A phenylalanine on one of the target's helices sits in the middle of this site. On one side of it lie nonpolar side chains from a strand and a loop, while its own helix also carries polar and charged ones. The target is a putative monooxygenase from Streptomycetaceae, and the binder is a helical minibinder of 65 residues.

Target sequence: MSEVTVVGRVVAKAGKEAELAQLLQAVIEPTRNEEGSLHYSIQQSIETPEEFIAIERWRHTEDLQRHFRSAHSQHLAAAVESLLAEPIKITTYRELTCGESPHEGDR

Starting binder: SREELIRMYEDWKEESLRKIREARERGIKVGFVAWQVEFMIRLIKSLIEKGEDESARRTLEALLQ

Computed backbone of the complex, before any changes:
Amino acid sequence: MSEVTVVGRVVAKAGKEAELAQLLQAVIEPTRNEEGSLHYSIQQSIETPEEFIAIERWRHTEDLQRHFRSAHSQHLAAAVESLLAEPIKITTYRELTCGESPHEGDR
Amino acid sequence: SREELIRMYEDWKEESLRKIREARERGIKVGFVAWQVEFMIRLIKSLIEKGEDESARRTLEALLQ
Repeated sequence: MSEVTVVGRVVAKAGKEAELAQLLQAVIEPTRNEEGSLHYSIQQSIETPEEFIAIERWRHTEDLQRHFRSAHSQHLAAAVESLLAEPIKITTYRELTCGESPHEGDR
Repeated sequence: SREELIRMYEDWKEESLRKIREARERGIKVGFVAWQVEFMIRLIKSLIEKGEDESARRTLEALLQ
């Protein structure tokens, strides 16, 4: 059983940062409520505030596929298209572990 | 079977790319859909190459629903 970690990167056009942020914030709760969503957060870059990332964890890759079909995901994609300076970039990762217990989350 | 999985993947890929091409010819915006298809092509191909056939199959079956 392989979890998948996802980083979704979006970059706002100049002057569209606040509008993009609002749209990204609106999908946090619906995404966290999806089956198989283990983590979903939106981060804004401190150095380059036009840049945002979603940090995501999904139980299985089919949960990620299902997320892309969701109404809130589709609405977000349509709404942000004219706000982006660059195409969306989504990258998937496998967690590298050190063999220690995962319940020690404070390090 | 692995042979069946590869046939499912290629059929889905061909059909998806055809639909994107047809929508573009009609002037329909498909940027997000095209991006999704390209992403899933890479992900499923990587799963198959790594021998994660069950994950690839489940992901394809979800796409075909």

All structures here are computed, and every binding outcome is inferred from them rather than measured.

That phenylalanine is Phe68. At the start, the binder's second helix surrounds it with Trp35, Gln36, Phe39 and Met40, flanked by Phe32 at one end and Leu43 and Leu47 at the other. The third helix faces the target's Thr61, Glu62, Gln65 and Arg69. Mutations are always in the binder, and each variant is built on and compared with the working design, the best one so far.

Phe39Met/Gln65Trp moves predicted binding downward. The binder's Phe39 rests against target Leu64, Phe68, Ile90 and Thr92, while its terminal Gln65 only grazes target Arg69. The variant cannot be placed reliably on the target, so there are no new contacts to read. Either the flexible methionine or the bulky new terminus could be responsible.

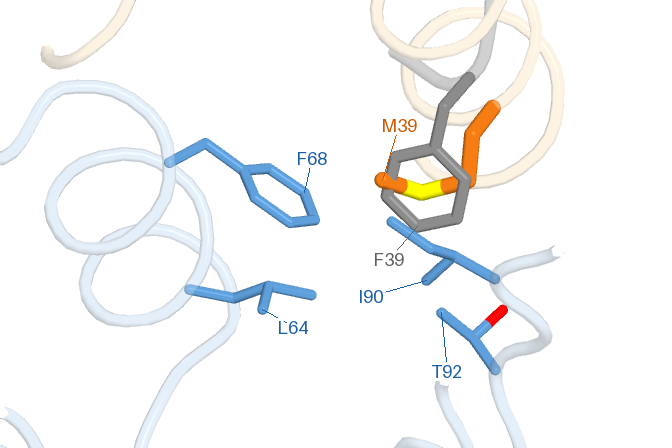
Phe39Met near target Leu64, Phe68, Ile90 and Thr92, with the old side chain gray, the new one orange and target residues blue. In every panel, a dashed line is a polar contact in that particular model; the text goes by what most predictions agree on, which may be fewer bonds.

As for Arg58His/Leu63Phe, this variant is predicted to bind more loosely. On the third helix, Arg58 forms a salt bridge with target Glu62, and Leu63 lies against target Gln65. Histidine is shorter than arginine and mostly uncharged, and phenylalanine needs more room than leucine. Both are plausible costs, but no dependable complex emerges to separate them.

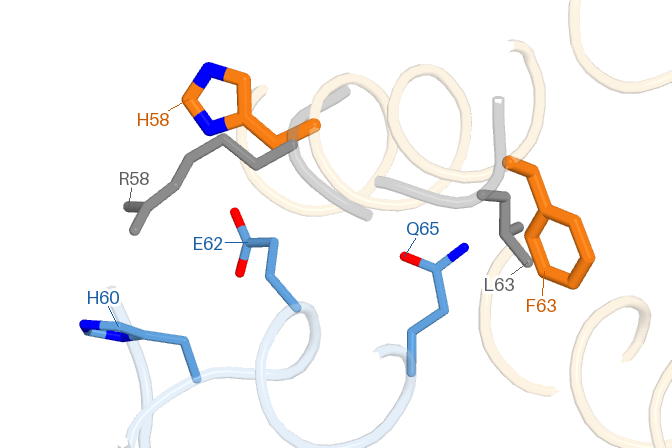
Arg58His and Leu63Phe with target His60, Glu62 and Gln65.

Phe39Asp/Leu63Arg is expected to leave the binder holding on less tightly. Aspartate brings a charge to the largely nonpolar patch around target Phe68 and Ile90, and stripping water from a charge is expensive. Arginine replaces the leucine beside target Gln65 and might be repelled by target Arg69. Both explanations are inferences, since the variant's placement is uncertain.

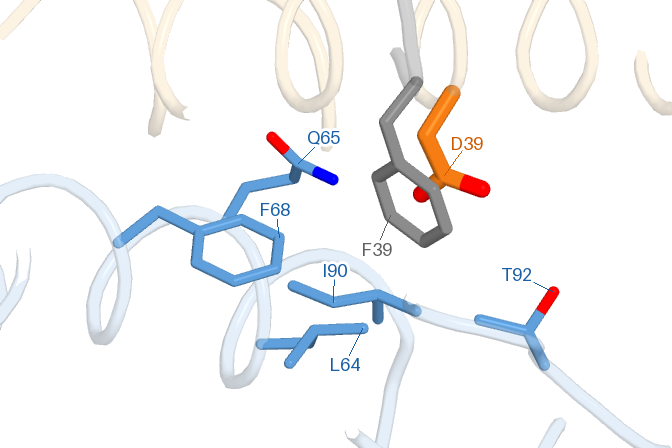
Phe39Asp with target Leu64, Phe68, Ile90 and Thr92.

The computed verdict on Ile28Lys/Ala62Val is that binding stays about steady. Binder position 28 lies in a loop and makes no lasting target contact with either side chain. On the third helix, Val62 keeps alanine's backbone hydrogen bond to target Arg69 and adds contact with target Gln65 and Arg66. Added contact evidently does not guarantee a better prediction, and the starting binder remains the working design.

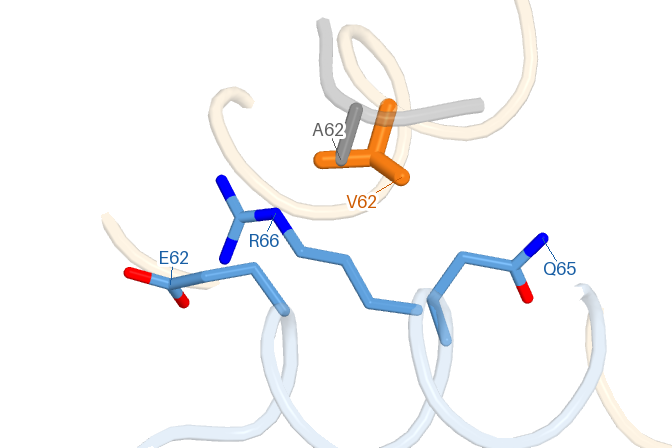
Ala62Val with target Glu62, Gln65 and Arg66.

With Leu43Phe, modelled binding goes down. Leu43, on the second helix, sits against target Thr61, and with phenylalanine there the binder finds no convincing position. Both side chains are hydrophobic, so the likelier problem is shape: a broad, rigid ring may not fit where a branched leucine does.

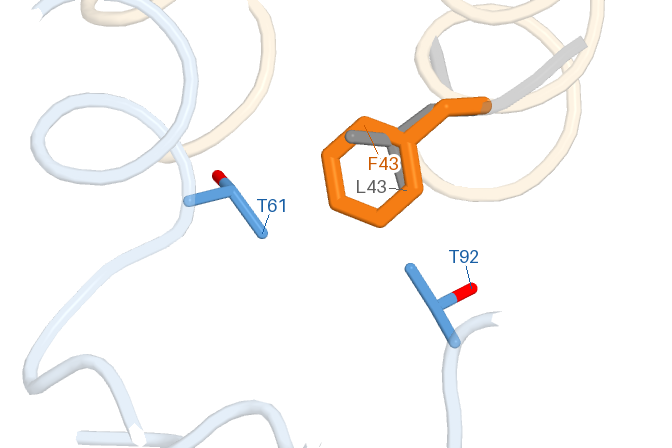
Leu43Phe laid onto the earlier design's pose, with target Thr61 and Thr92.

For Leu47Pro/Ala62Pro, the prediction is looser binding. Leu47 touches target Thr61, and the backbone of Ala62 hydrogen-bonds to target Arg69, but the variant gives no trustworthy interface for comparison. Proline lacks the amide hydrogen that a helix needs for its internal bonding, so it may distort the second helix, the third or both.

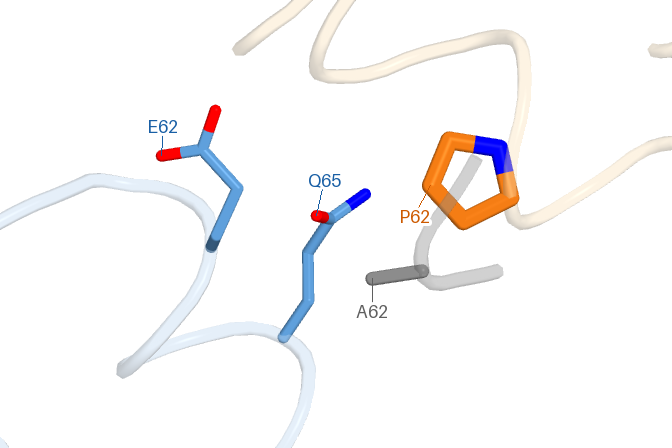
Ala62Pro with target Glu62 and Gln65.

Leu63Ala is expected to leave the binder gripping the target more tightly. Alanine still touches target Gln65, and its backbone now hydrogen-bonds to target Arg69. Its neighbours gain too: Thr59 settles against target Thr61, Ala62 meets target Gln65, and the backbone of the binder's own Gln65 bonds to target Arg69. This suggests that leucine holds the end of the third helix too far from the target. Leu63Ala is carried forward into the working design.

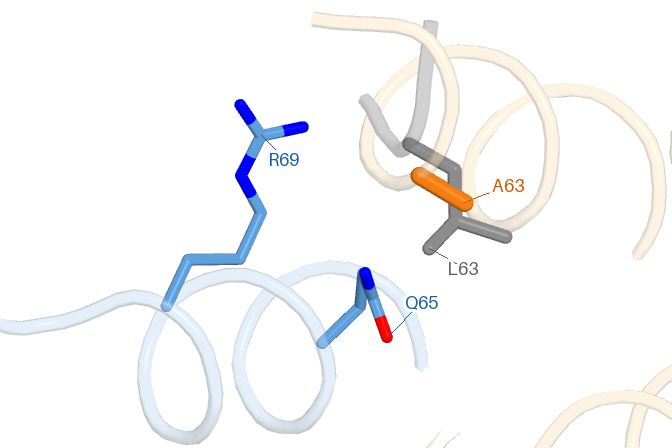
Leu63Ala with target Gln65 and Arg69.

The verdict on Leu47Arg is that predicted binding worsens greatly. Leu47 meets target Thr61 from near the end of the second helix, and the arginine variant has no reliable bound arrangement. A long, charged side chain may spoil that packing, disturb the binder's own fold or be repelled by nearby target Arg94.

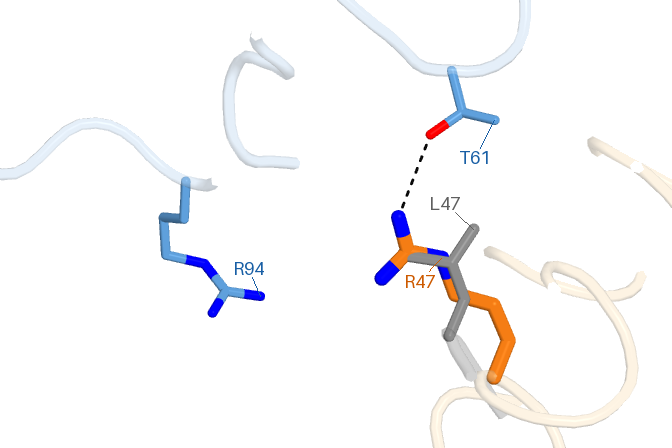
Leu47Arg with target Thr61 and Arg94.

Gln36Phe sends computed binding downward. Gln36 lies against target Phe68, so a second aromatic ring might seem a natural partner, yet the variant cannot be positioned with confidence. Glutamine is slimmer than phenylalanine and can form hydrogen bonds, and either property may matter in this part of the second helix.

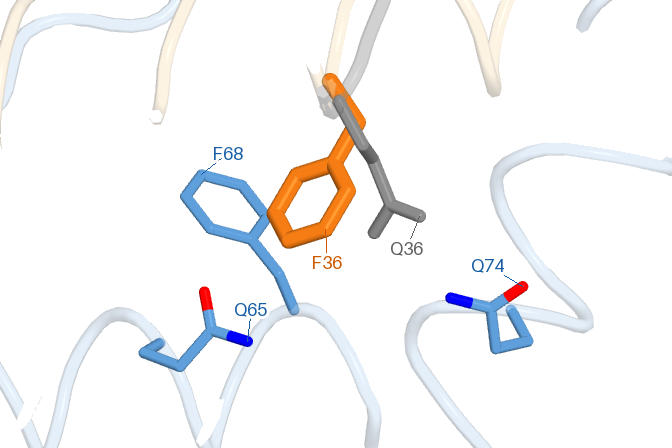
Gln36Phe with target Gln65, Phe68 and Gln74.

In the case of Phe39Gln/Met40Phe, the binder is predicted to attach more loosely. Glutamine puts a polar amide where Phe39 meets the patch around target Ile90. Next door, a stiff ring replaces the pliable Met40 that fits against target Gln65 and Phe68. The resulting complex is too uncertain to show whether polarity or crowding is at fault.

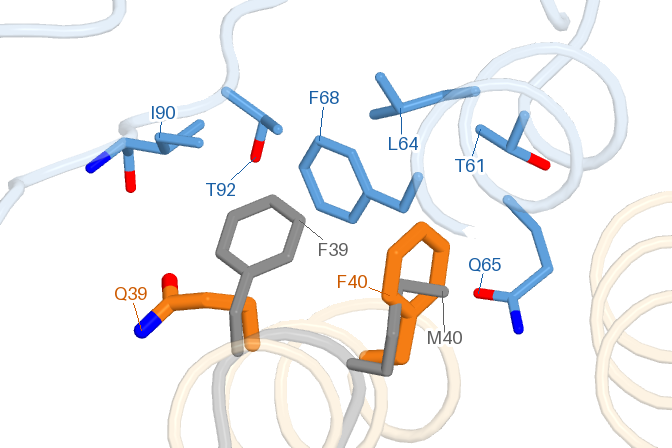
Phe39Gln and Met40Phe with target Leu64, Gln65, Phe68 and Ile90.

Gln36Ser/Ala63Gln is expected to leave the binder less tightly bound. Serine may be too short to reach target Phe68 as Gln36 does. Glutamine restores bulk where Ala63 approaches target Gln65 and Arg69, which could undo that close fit. No credible placement is available to test either idea.

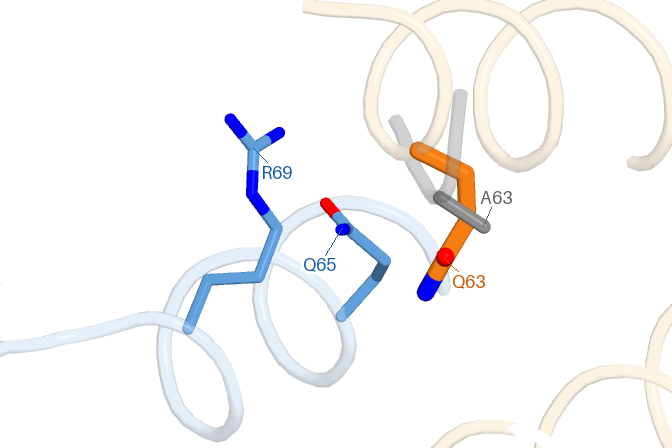
Ala63Gln with target Gln65 and Arg69.

On Leu47Arg/Ser55Ala, the modelled verdict is far weaker binding. Leu47 normally rests on target Thr61, whereas Ser55, on the third helix, only brushes target Ser2, Thr61 and Glu62. The new contacts cannot be established. Because Leu47Arg alone also causes a large predicted loss, the arginine is enough to account for this one, and Ser55Ala does not rescue it.

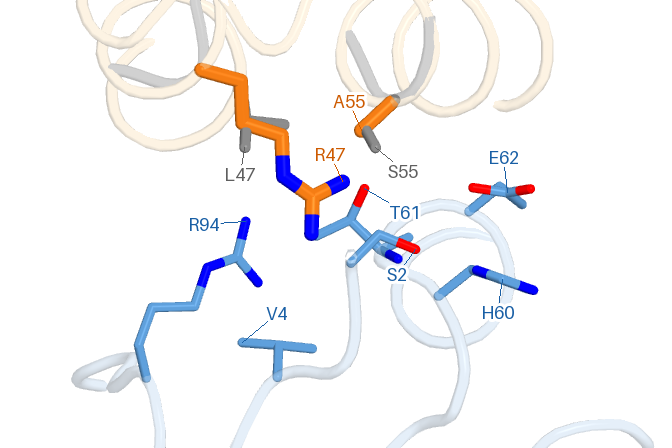
Leu47Arg and Ser55Ala laid onto the earlier design's pose, with target Ser2, Thr61, Glu62 and Arg94.

Leu64Ala shifts predicted binding in no clear direction. The binder's Leu64, at the end of the third helix, makes only glancing contact with target Arg69, and alanine makes none that persists. The same substitution matters one residue earlier, probably because successive residues in a helix point in different directions. The working design keeps its leucine.

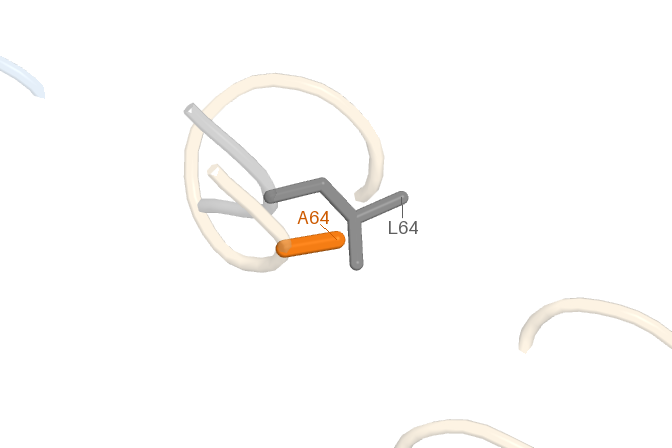
Leu64Ala, with no target residue close enough to be drawn.

As for Trp35Ala/Ala62Val, this variant is predicted to bind far more tightly. On the second helix, Trp35 spreads across target Phe68, Ile88 and Ile90, whereas Ala35 touches only Ile88. Val62 keeps alanine's contact with target Gln65, reaches Arg66 and makes a backbone hydrogen bond to Arg69. Elsewhere, the backbone of binder Phe32 gains a hydrogen bond to target Glu81, and binder Thr59 gains contact with target Gln65.

Removing the large indole ring may let the second helix seat better. The earlier neutral result with Ala62Val makes that reading attractive, but it comes with a different partner mutation and with Leu63 still present, so the credit here belongs to the pair. Both mutations join the working design.

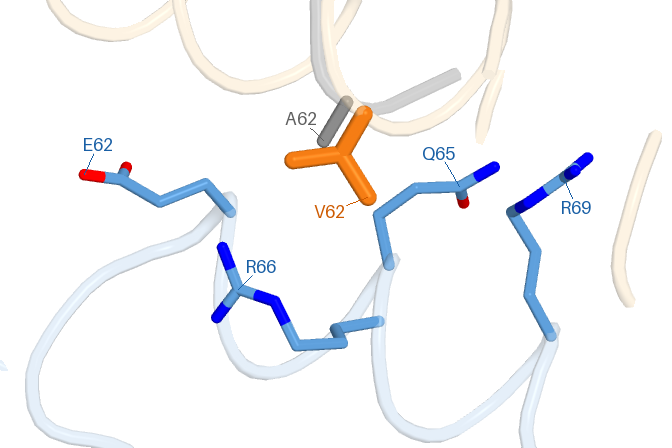
Ala62Val with target Glu62, Gln65, Arg66 and Arg69.

Val30Arg/Phe39Ala is expected to leave the binder more tightly bound. Binder position 30, in a loop, just skims target Glu81 as either valine or arginine, and no salt bridge appears. Ala39 keeps contact with target Ile90 but gives up Leu64, Phe68 and Thr92. Meanwhile, binder Met40 reaches target Leu64, and binder Arg42 hydrogen-bonds to the backbone of target Ile90.

A small side chain at 39 may let the helix approach the target's strand, which the larger methionine, aspartate and glutamine might not allow. Those variants all retain Trp35, however, and every change at 39 comes with a second mutation, so its effect is never isolated. Val30Arg and Phe39Ala are both carried forward.

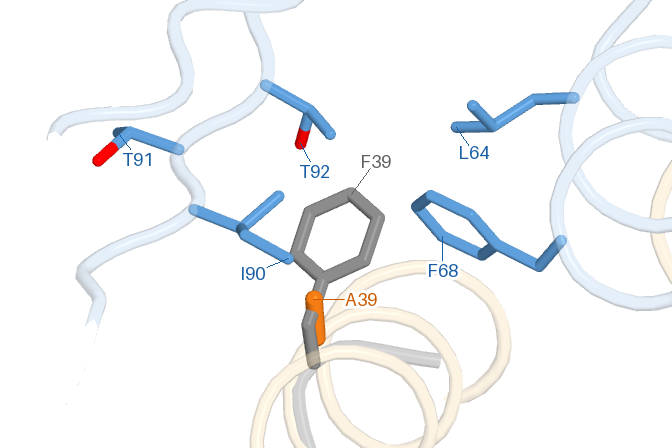
Phe39Ala with target Leu64, Phe68, Ile90 and Thr92.

The computed verdict on Phe32Arg/Arg58Asn is that binding worsens. Phe32 nestles against target Ala77, Val80 and Ile88, with its backbone bonded to Glu81. Arg32 keeps Ala77 and Ile88 and adds Leu76, but loses Val80 and the hydrogen bond. Asn58 still touches target Glu62, though without the salt bridge, and binder Ala35 picks up target Ile90. The cost could come from a charge on a nonpolar surface, the missing ion pair or both, and neither mutation is kept.

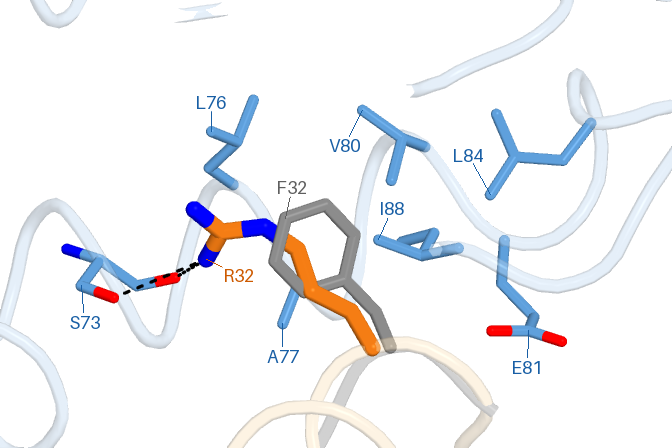
Phe32Arg with target Leu76, Ala77, Val80, Glu81 and Ile88.

The best design overall carries Val30Arg/Trp35Ala/Phe39Ala/Ala62Val/Leu63Ala. Its predicted binding is far better than that of the starting binder, and its interface is modelled with confidence.

Final binder: SREELIRMYEDWKEESLRKIREARERGIKRGFVAAQVEAMIRLIKSLIEKGEDESARRTLEVALQ

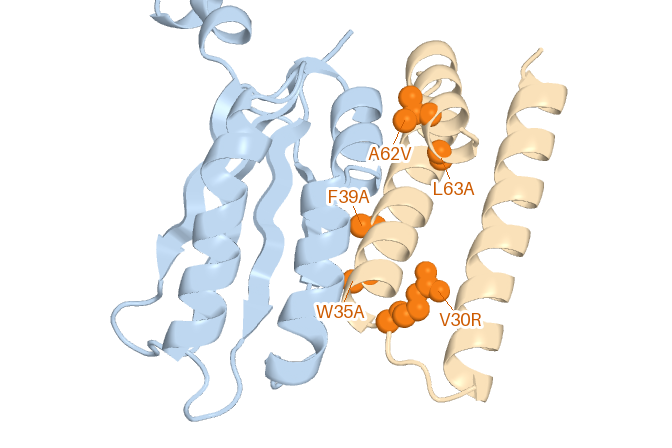
The whole final complex, with the target pale blue, the binder pale orange and the side chains that differ from the start shown as orange spheres.

The predictions favor a binder whose two contacting helices can lie close to this target. On the second helix, that means alanines at 35 and 39, facing target Ile88 and Ile90, although both arrive in paired mutations. Target Phe68 is then covered by the flexible Gln36 and Met40, with Gln36 also hydrogen-bonding to target Ser73. Around them, the favored design has a hydrophobic Phe32 against target Ala77, Val80 and Ile88, Arg42 bonded to the backbone of target Ile90, and leucines at 43 and 47 against target Thr61.

On the polar side, the favored design pairs binder Glu52 with target Arg94 and binder Arg58 with target Glu62, while binder Thr59 hydrogen-bonds to target Thr61 and the backbone of Glu62. Compact side chains finish the third helix: valine at 62 and, best supported, alanine at 63, where the binder's backbone meets target Arg69. The predictions argue most strongly against arginine at 47, and plainly against phenylalanine at 36 or 43. With less certainty, since the evidence comes from pairs, they also disfavor prolines within the helices, polar or charged residues at 32 and 39, and the loss of the positive charge at 58.